Biochemist: An asparagine sits on a helix of our target, a DUF86 domain-containing protein, between an arginine and a hydrophobic patch. The binder facing it is a nanobody, numbered sequentially rather than by an antibody scheme.

The target sequence is: MKNDIVYIKHIIDSIEKIESYTDQLGKEGFIKSGLIQDAVIRNLEIIGEATKNISIEFRKEHQGIPWRNMAGLRDVLIHDYFGVDLEIVWNVVEKELSKVKIELIDLI

The starting nanobody is: EVQLVESGGGLVQAGGSLGLSCSASGLSFIFYDMGWYRQAPGKQREFVARIYGDGSANYADTVKGRFTISRDNAKNTVYLQMNSLKPEDTAVYYCSSRRAGGPDYWGQGTLVTVSS

Modelled complex:
Amino acid sequence: MKNDIVYIKHIIDSIEKIESYTDQLGKEGFIKSGLIQDAVIRNLEIIGEATKNISIEFRKEHQGIPWRNMAGLRDVLIHDYFGVDLEIVWNVVEKELSKVKIELIDLI
Amino acid sequence: EVQLVESGGGLVQAGGSLGLSCSASGLSFIFYDMGWYRQAPGKQREFVARIYGDGSANYADTVKGRFTISRDNAKNTVYLQMNSLKPEDTAVYYCSSRRAGGPDYWGQGTLVTVSS
Repeated sequence: MKNDIVYIKHIIDSIEKIESYTDQLGKEGFIKSGLIQDAVIRNLEIIGEATKNISIEFRKEHQGIPWRNMAGLRDVLIHDYFGVDLEIVWNVVEKELSKVKIELIDLI
Repeated sequence: EVQLVESGGGLVQAGGSLGLSCSASGLSFIFYDMGWYRQAPGKQREFVARIYGDGSANYADTVKGRFTISRDNAKNTVYLQMNSLKPEDTAVYYCSSRRAGGPDYWGQGTLVTVSS
């Protein structure tokens, strides 16, 4: 439980970094910036790794959060085709991270 | 808005094979677990298969070994390969999507008829 909260805070921090890096950028701007792409992808990997360290018991208590999908982020992003991976990455940034952040903030 | 559109249904002889697909739009596909359900006339809708974001899959006992679910995250598409079909597999097959903490979405269904 106590260690789980630490990992949750790391996930929230990584989401906030992604939000900062992509603020006012849009999809076209994201596709054009390799530096932003690398920073976002790295933080998505951190989110996935931190999620894997959250205890099974904690995840069972909070099944409204998509733990399995979050834990799988690194594997999905790394193993897909490169050009399609950037569109998948942007879709996660645009449509999922704020939802996940709100859900996680409620746990701390 | 989320849309799930099934295709691939049709008439097939017993022992045959058929592949279904479901195209998803309006959602961040990798955050959704995708699934197939089916409903025969006069019966309740029943679970067939589900594939999770991590690629793992679960199957109803009645289809294990005969059906395979897969997903293509680049195409936002989930597939159901149905082999060794039996007349009791005749049903309308529905694509489903599920995100933890969110509502379920359903397609309009595609009819599969397996003749003797």

Structural biologist: Every structure and every gain or loss in binding here is computed, and none is confirmed by measurement.

Biochemist: Take I30M with A100P. In CDR1, Ile30 touches target Val76, Ile88 and Val92, and its backbone hydrogen-bonds to that asparagine, Asn69. In CDR3, Ala100 lies against target Gly64, Ile65 and Pro66. True or false: this variant is predicted to bind less tightly than the start.

Structural biologist: True. Met30 keeps the backbone bond but trades target Ile88 and Val92 for Leu73 and Leu77. Pro100 retains only target Pro66, and binder Gly101 loses its backbone bond to target Gly64. Either mutation could be responsible.

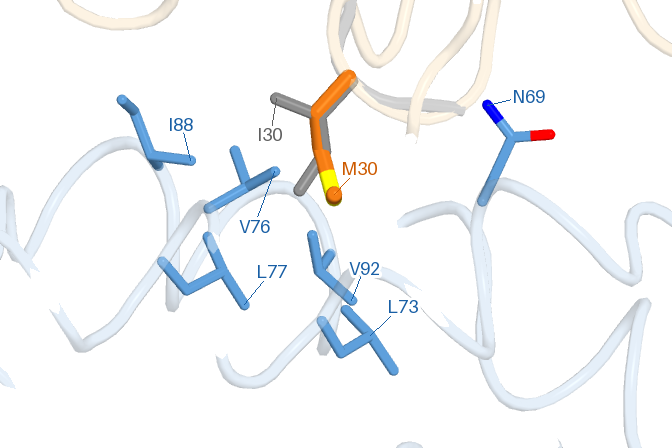
I30M, with the old side chain gray, the new one orange, and target residues including Leu73, Val76 and Ile88 blue. Each close-up shows one of several predicted models, with close polar atoms joined by dashes; only those that persist from model to model count as bonds in the text.

Biochemist: Binder Ser28 rests against target Glu96, and binder Gly101 bonds to the backbone of target Gly64. How does predicted binding shift, if at all, with S28L and G101F?

Structural biologist: Sharply downward, with no reliable bound arrangement. One or both positions may lack room for a bulky side chain.

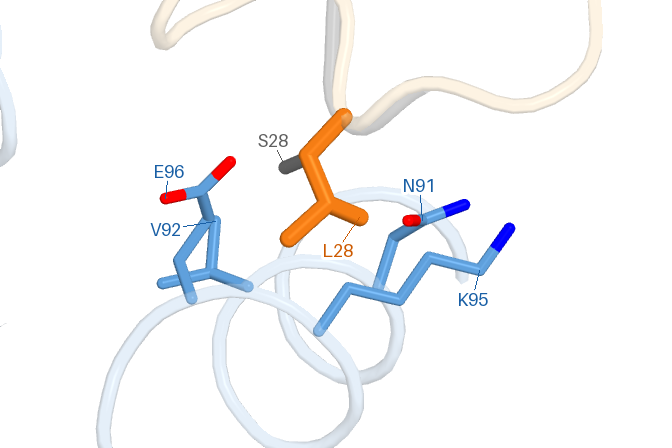
S28L overlaid on the earlier pose, near target Val92 and Glu96.

Biochemist: Binder Leu27 grazes target Asn91. Binder Arg99 touches target Pro66 and forms salt bridges with Glu96 and Glu103. How does L27Y with R99I fare?

Structural biologist: Far worse in the prediction, which cannot place it with confidence. Losing the salt bridges is a plausible cause, though the tyrosine may contribute.

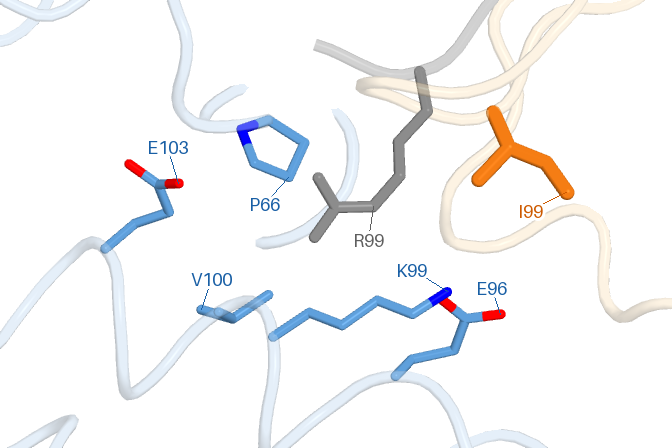
R99I with target Pro66, Glu96 and Glu103.

Biochemist: Now S28G with F31L. Ser28 meets target Glu96, while Phe31 sits among target Pro66, Asn69, Met70, Leu73, Val92 and Glu96. Does this variant hold on more tightly?

Structural biologist: The prediction says yes, and it becomes the current lead. The backbones of Gly28 and Leu31 hydrogen-bond to target Glu96 and Asn69 respectively, and Leu31 still touches target Met70 and Leu73. Binder Asp33 gains a bond to target Asn69 as binder Ile30 loses its own. Smaller side chains may let CDR1 settle better, but I cannot credit either mutation alone.

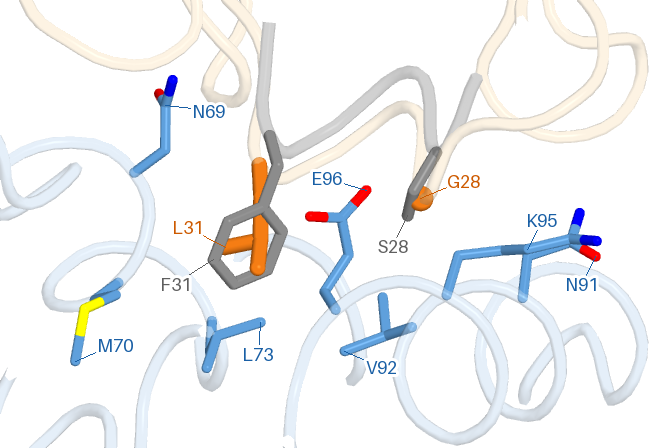
F31L and S28G with target Asn69, Met70, Leu73 and Glu96.

Biochemist: Binder Leu27 skims target Asn91, Lys95 and Glu96, and Tyr52 in CDR2 leans on target Arg68. True or false: L27S with Y52F weakens binding relative to the current lead.

Structural biologist: True, predicted binding is much weaker. Both positions keep their partners, but binder Ile30 loses target Ile88, and binder Leu31 loses target Leu73. Perhaps Leu27 supports the loop, or the tyrosine hydroxyl matters.

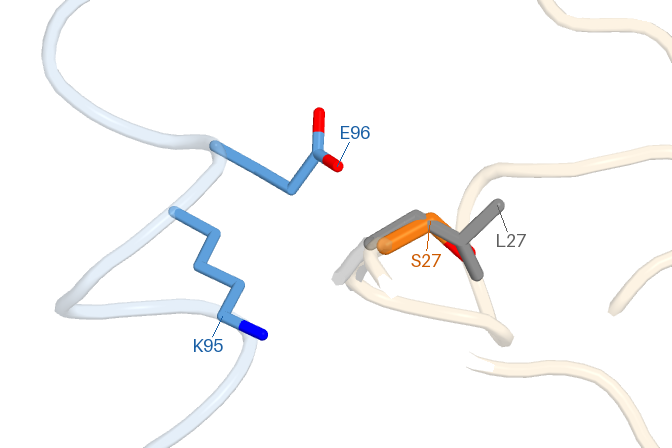
L27S beside target Lys95 and Glu96.

Biochemist: Binder Ile30 now covers target Leu73, Val76, Ile88 and Val92. Which way, if any, does I30P move binding?

Structural biologist: Downward, as modelled. Pro30 loses target Leu73 while keeping the others, and a salt bridge gained between binder Asp54 and target Arg68 does not compensate. Proline probably fills this hydrophobic patch less well.

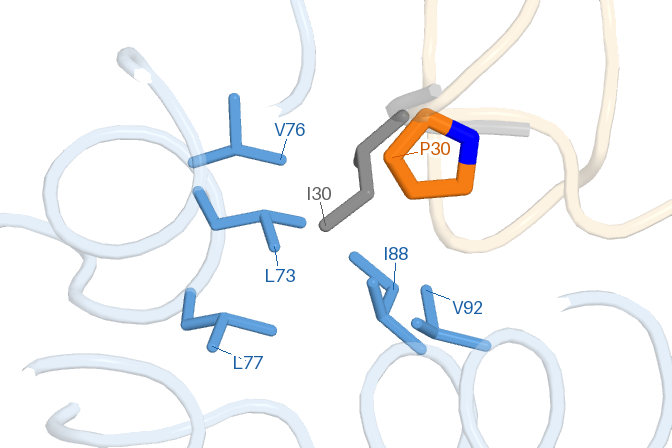
I30P with target Leu73, Val76, Ile88 and Val92.

Biochemist: Binder Leu31 nestles among target Asn69, Met70, Leu73 and Glu96. How does L31S compare with the current lead?

Structural biologist: It is predicted to fare far worse, and no convincing complex emerges. Serine is likely too small and polar to replace leucine against those greasy side chains.

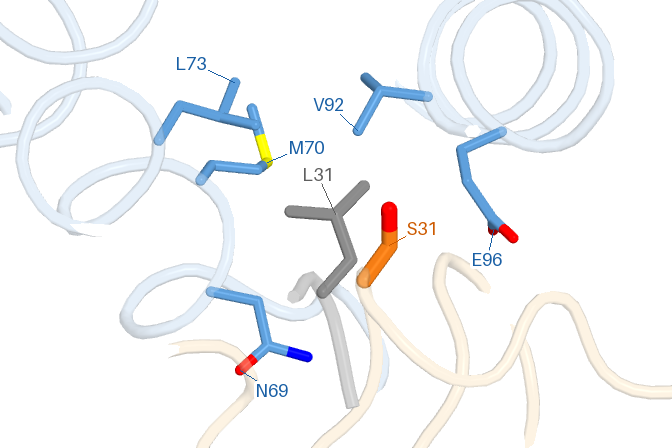
L31S with target Asn69, Met70 and Leu73.

Biochemist: Binder Gly28 bonds through its backbone to target Glu96, and binder Tyr52 contacts target Arg68. Does G28A with Y52F grip more tightly?

Structural biologist: Seemingly not; its computed grip loosens greatly. Ala28 touches target Val92 and Glu96 but loses the hydrogen bond, which may require glycine's flexibility. Phe52 still meets target Arg68, yet both variants carrying it suffer, so it remains a suspect.

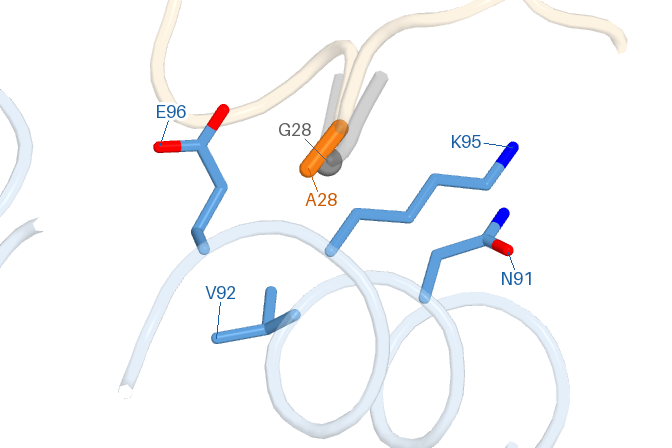
G28A near target Val92 and Glu96.

Biochemist: Binder Gly26 brushes target Lys95, and binder Ala100 rests on target Gly64 and Ile65. True or false: G26K with A100V binds less tightly.

Structural biologist: True, by a wide predicted margin. Lys26 only grazes target Glu87, Val100 shifts to target Ile65 and Pro66, and binder Gly28 loses its bond to target Glu96. Added bulk at either position may displace CDR1.

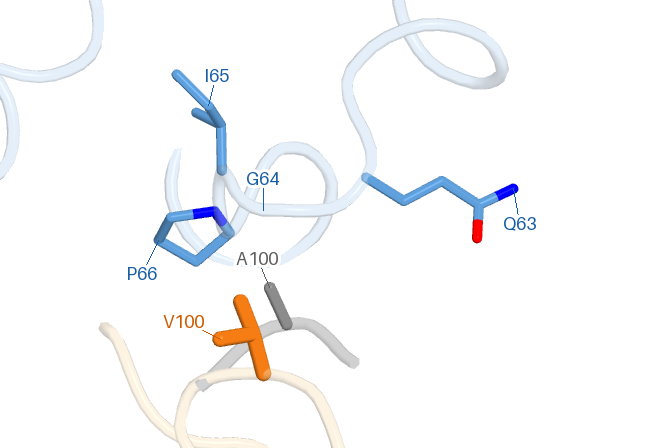
A100V beside target Gly64, Ile65 and Pro66.

Biochemist: Binder Asp33 hydrogen-bonds to target Asn69. Can you tell me how binding shifts with D33N?

Structural biologist: It falls steeply in the prediction, leaving no trustworthy pose. The size hardly changes, so I suspect the lost negative charge or the altered hydrogen bonding.

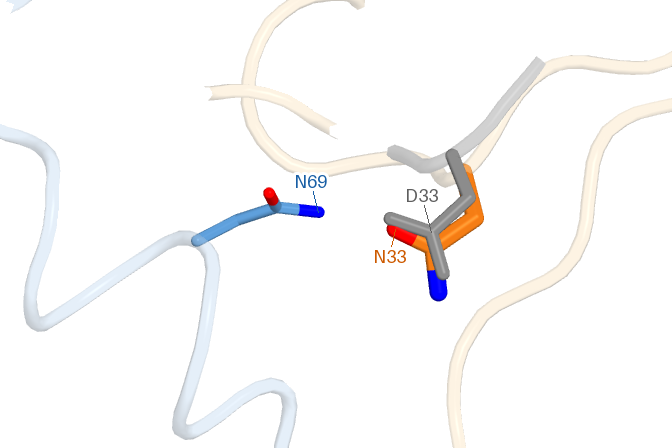
D33N overlaid on the earlier pose, beside target Asn69.

Biochemist: How does L27V with D33R fare? Leu27 lightly contacts target Asn91, Lys95 and Glu96, and Asp33 has that bond to target Asn69.

Structural biologist: Far worse, by computation, and its placement is uncertain. A long, positive arginine may fit poorly so near target Arg68, although the valine's effect cannot be separated.

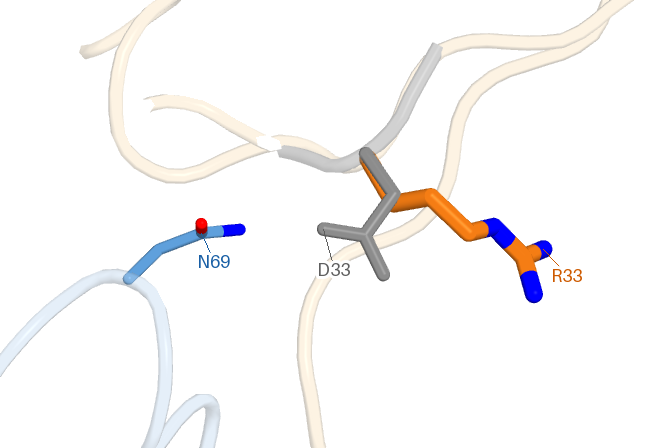
D33R laid onto the earlier pose, with target Asn69.

Biochemist: Binder Gly26 just reaches target Lys95, while binder Tyr32 lies against target Glu96 and hydrogen-bonds to it. Does G26A with Y32G hold more firmly?

Structural biologist: Its expected hold is much weaker, with no dependable docking. Removing the tyrosine side chain presumably costs those contacts and may slacken the loop, but Ala26 could also matter.

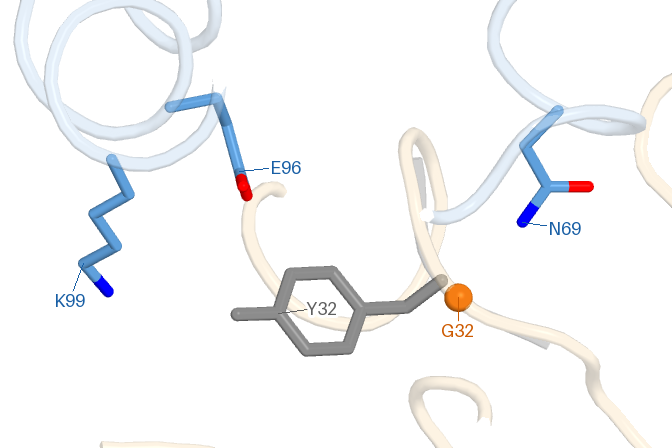
Y32G with target Asn69, Glu96 and Lys99.

Biochemist: Consider D33R with G101D. Asp33 bonds to target Asn69, and Gly101 now skims target Gln63. True or false: this variant binds less tightly than the current lead.

Structural biologist: True, far less tightly as predicted, and no clear binding mode appears. Arg33 again looks unfavorable, though here too it has a companion mutation.

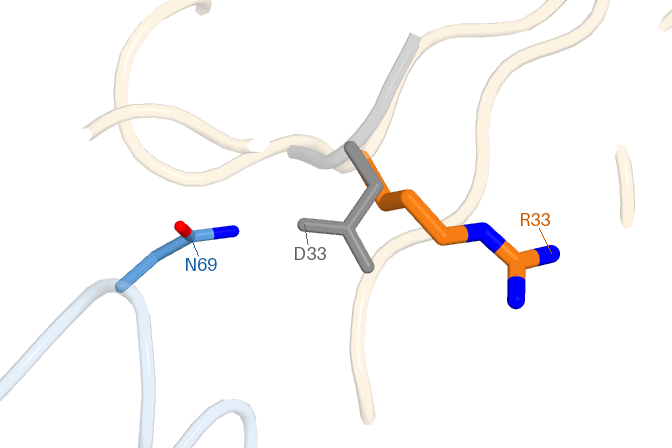
D33R and target Asn69, shown on the earlier pose.

Biochemist: Binder Ala100 sits against target Gly64 and Ile65. How does binding shift, if at all, with A100G?

Structural biologist: Predicted binding shifts upward, making this the current lead. Gly100 only brushes that target loop, but binder Leu27 and Phe29 gain backbone bonds to target Asn91, and binder Leu31 reaches target Pro66. Dropping a methyl group in CDR3 may let CDR1 seat more closely.

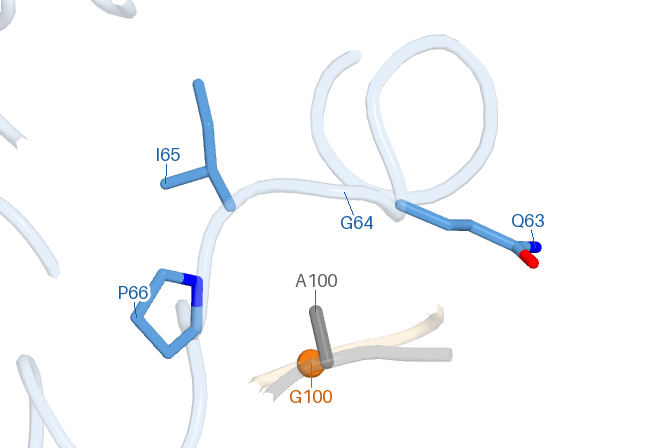
A100G with target Gln63, Gly64, Ile65 and Pro66.

Biochemist: Binder Asp33 bonds to target Asn69, and binder Tyr52 rests on target Arg68. How does D33T with Y52E fare?

Structural biologist: Better, the prediction says, so both mutations join the current lead. Thr33 keeps the bond to target Asn69, and Glu52 adds another while still touching target Arg68. Binder Asp54 gains a salt bridge to that arginine, despite nearing target Asp75. Glu52 may supply the negative charge given up at position 33, which would explain the contrast with D33N, but neither mutation is isolated.

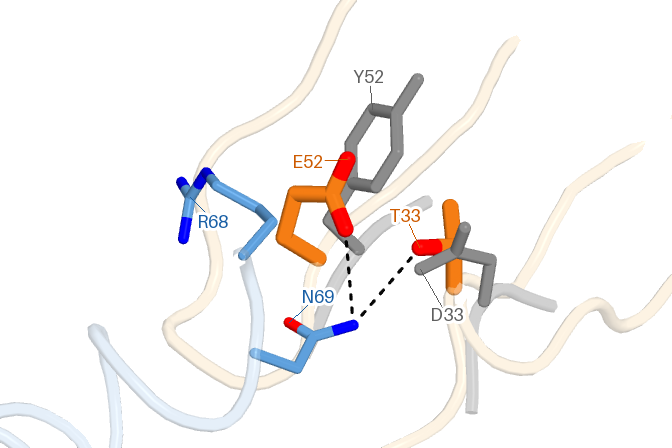
Y52E and D33T with target Arg68 and Asn69.

Biochemist: Binder Gly100 grazes target Gln63, Ile65 and Pro66, and binder Gly101 now bonds backbone to backbone with target Gln63. Does G100I with G101Q hold on more tightly?

Structural biologist: Seemingly not; the modelled grip is far looser, with no credible pose. Larger side chains probably obstruct the close approach to this target loop.

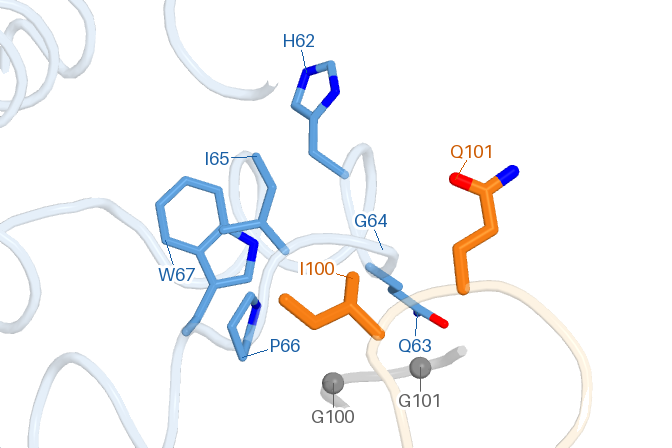
G100I and G101Q overlaid on the earlier pose, near target Gln63, Gly64 and Pro66.

Biochemist: Binder Gly28 and Gly101 make backbone bonds to target Glu96 and Gln63 respectively. True or false: G28E with G101L weakens binding.

Structural biologist: True, the predicted loss is large and the complex is poorly defined. Glu28 might repel target Glu96, and Leu101 might crowd the target loop.

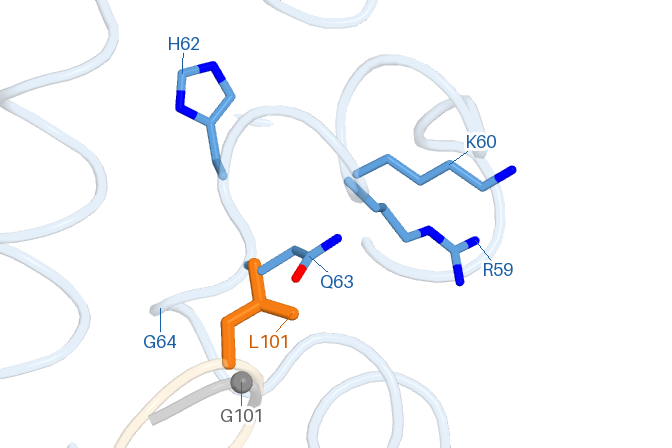
G101L laid onto the earlier pose, near target His62, Gln63 and Gly64.

Biochemist: Binder Ile30 covers target Leu73, Val76, Ile88 and Val92. Binder Arg99 touches target Pro66 and Lys99 and pairs with target Glu96 and Glu103. How does binding shift with I30Y and R99E?

Structural biologist: Far downward in the prediction, without a reliable placement. Glutamate likely turns attraction into repulsion, and tyrosine may be too large for the patch.

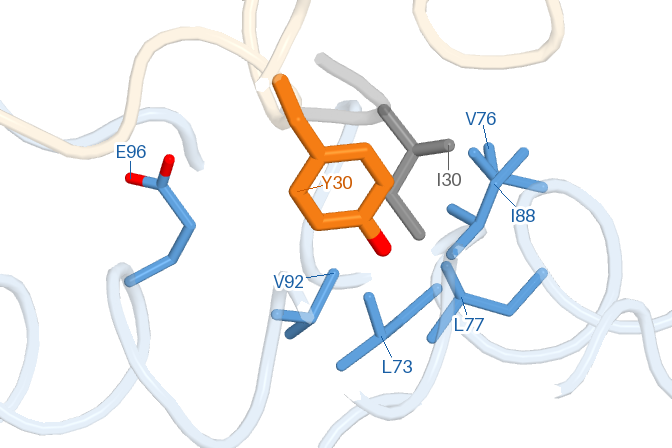
I30Y with target Leu73, Val76, Ile88 and Val92.

Biochemist: Which design comes out best overall?

Structural biologist: The one carrying S28G, F31L, D33T, Y52E and A100G. It is predicted to bind far better than the start, with a confidently modelled interface.

Its sequence is: EVQLVESGGGLVQAGGSLGLSCSASGLGFILYTMGWYRQAPGKQREFVARIEGDGSANYADTVKGRFTISRDNAKNTVYLQMNSLKPEDTAVYYCSSRRGGGPDYWGQGTLVTVSS

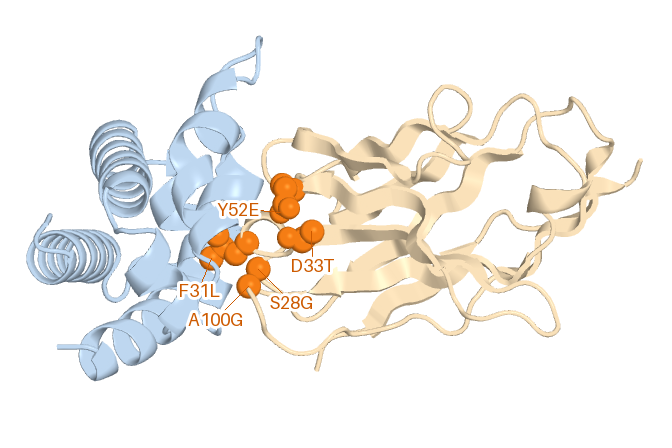
The whole final complex, with the target pale blue, the binder pale orange and side chains that differ from the start as orange spheres.

Biochemist: So what does this target want from a binder?

Structural biologist: The predictions favor medium-sized hydrophobic residues at the center: binder Ile30 on target Leu73, Val76, Ile88 and Val92, and binder Leu31 on target Pro66, Met70 and Leu73. Around target Arg68 and Asn69, they favor hydrogen bonding with negative charge, supplied together by binder Thr33, Glu52 and Asp54. Target Glu96 and Glu103 appear to suit a positive partner, binder Arg99. Glycine is preferred at binder positions 28, 100 and 101, probably because it lets the backbone approach and form hydrogen bonds.

On the binder, single mutations argue against proline at 30, serine at 31 and a simple swap of aspartate for asparagine at 33. Paired mutations suggest, less certainly, keeping Leu27 and Tyr32 and avoiding arginine at 33, phenylalanine at 52, loss of the positive charge at 99, and bulk in place of those glycines.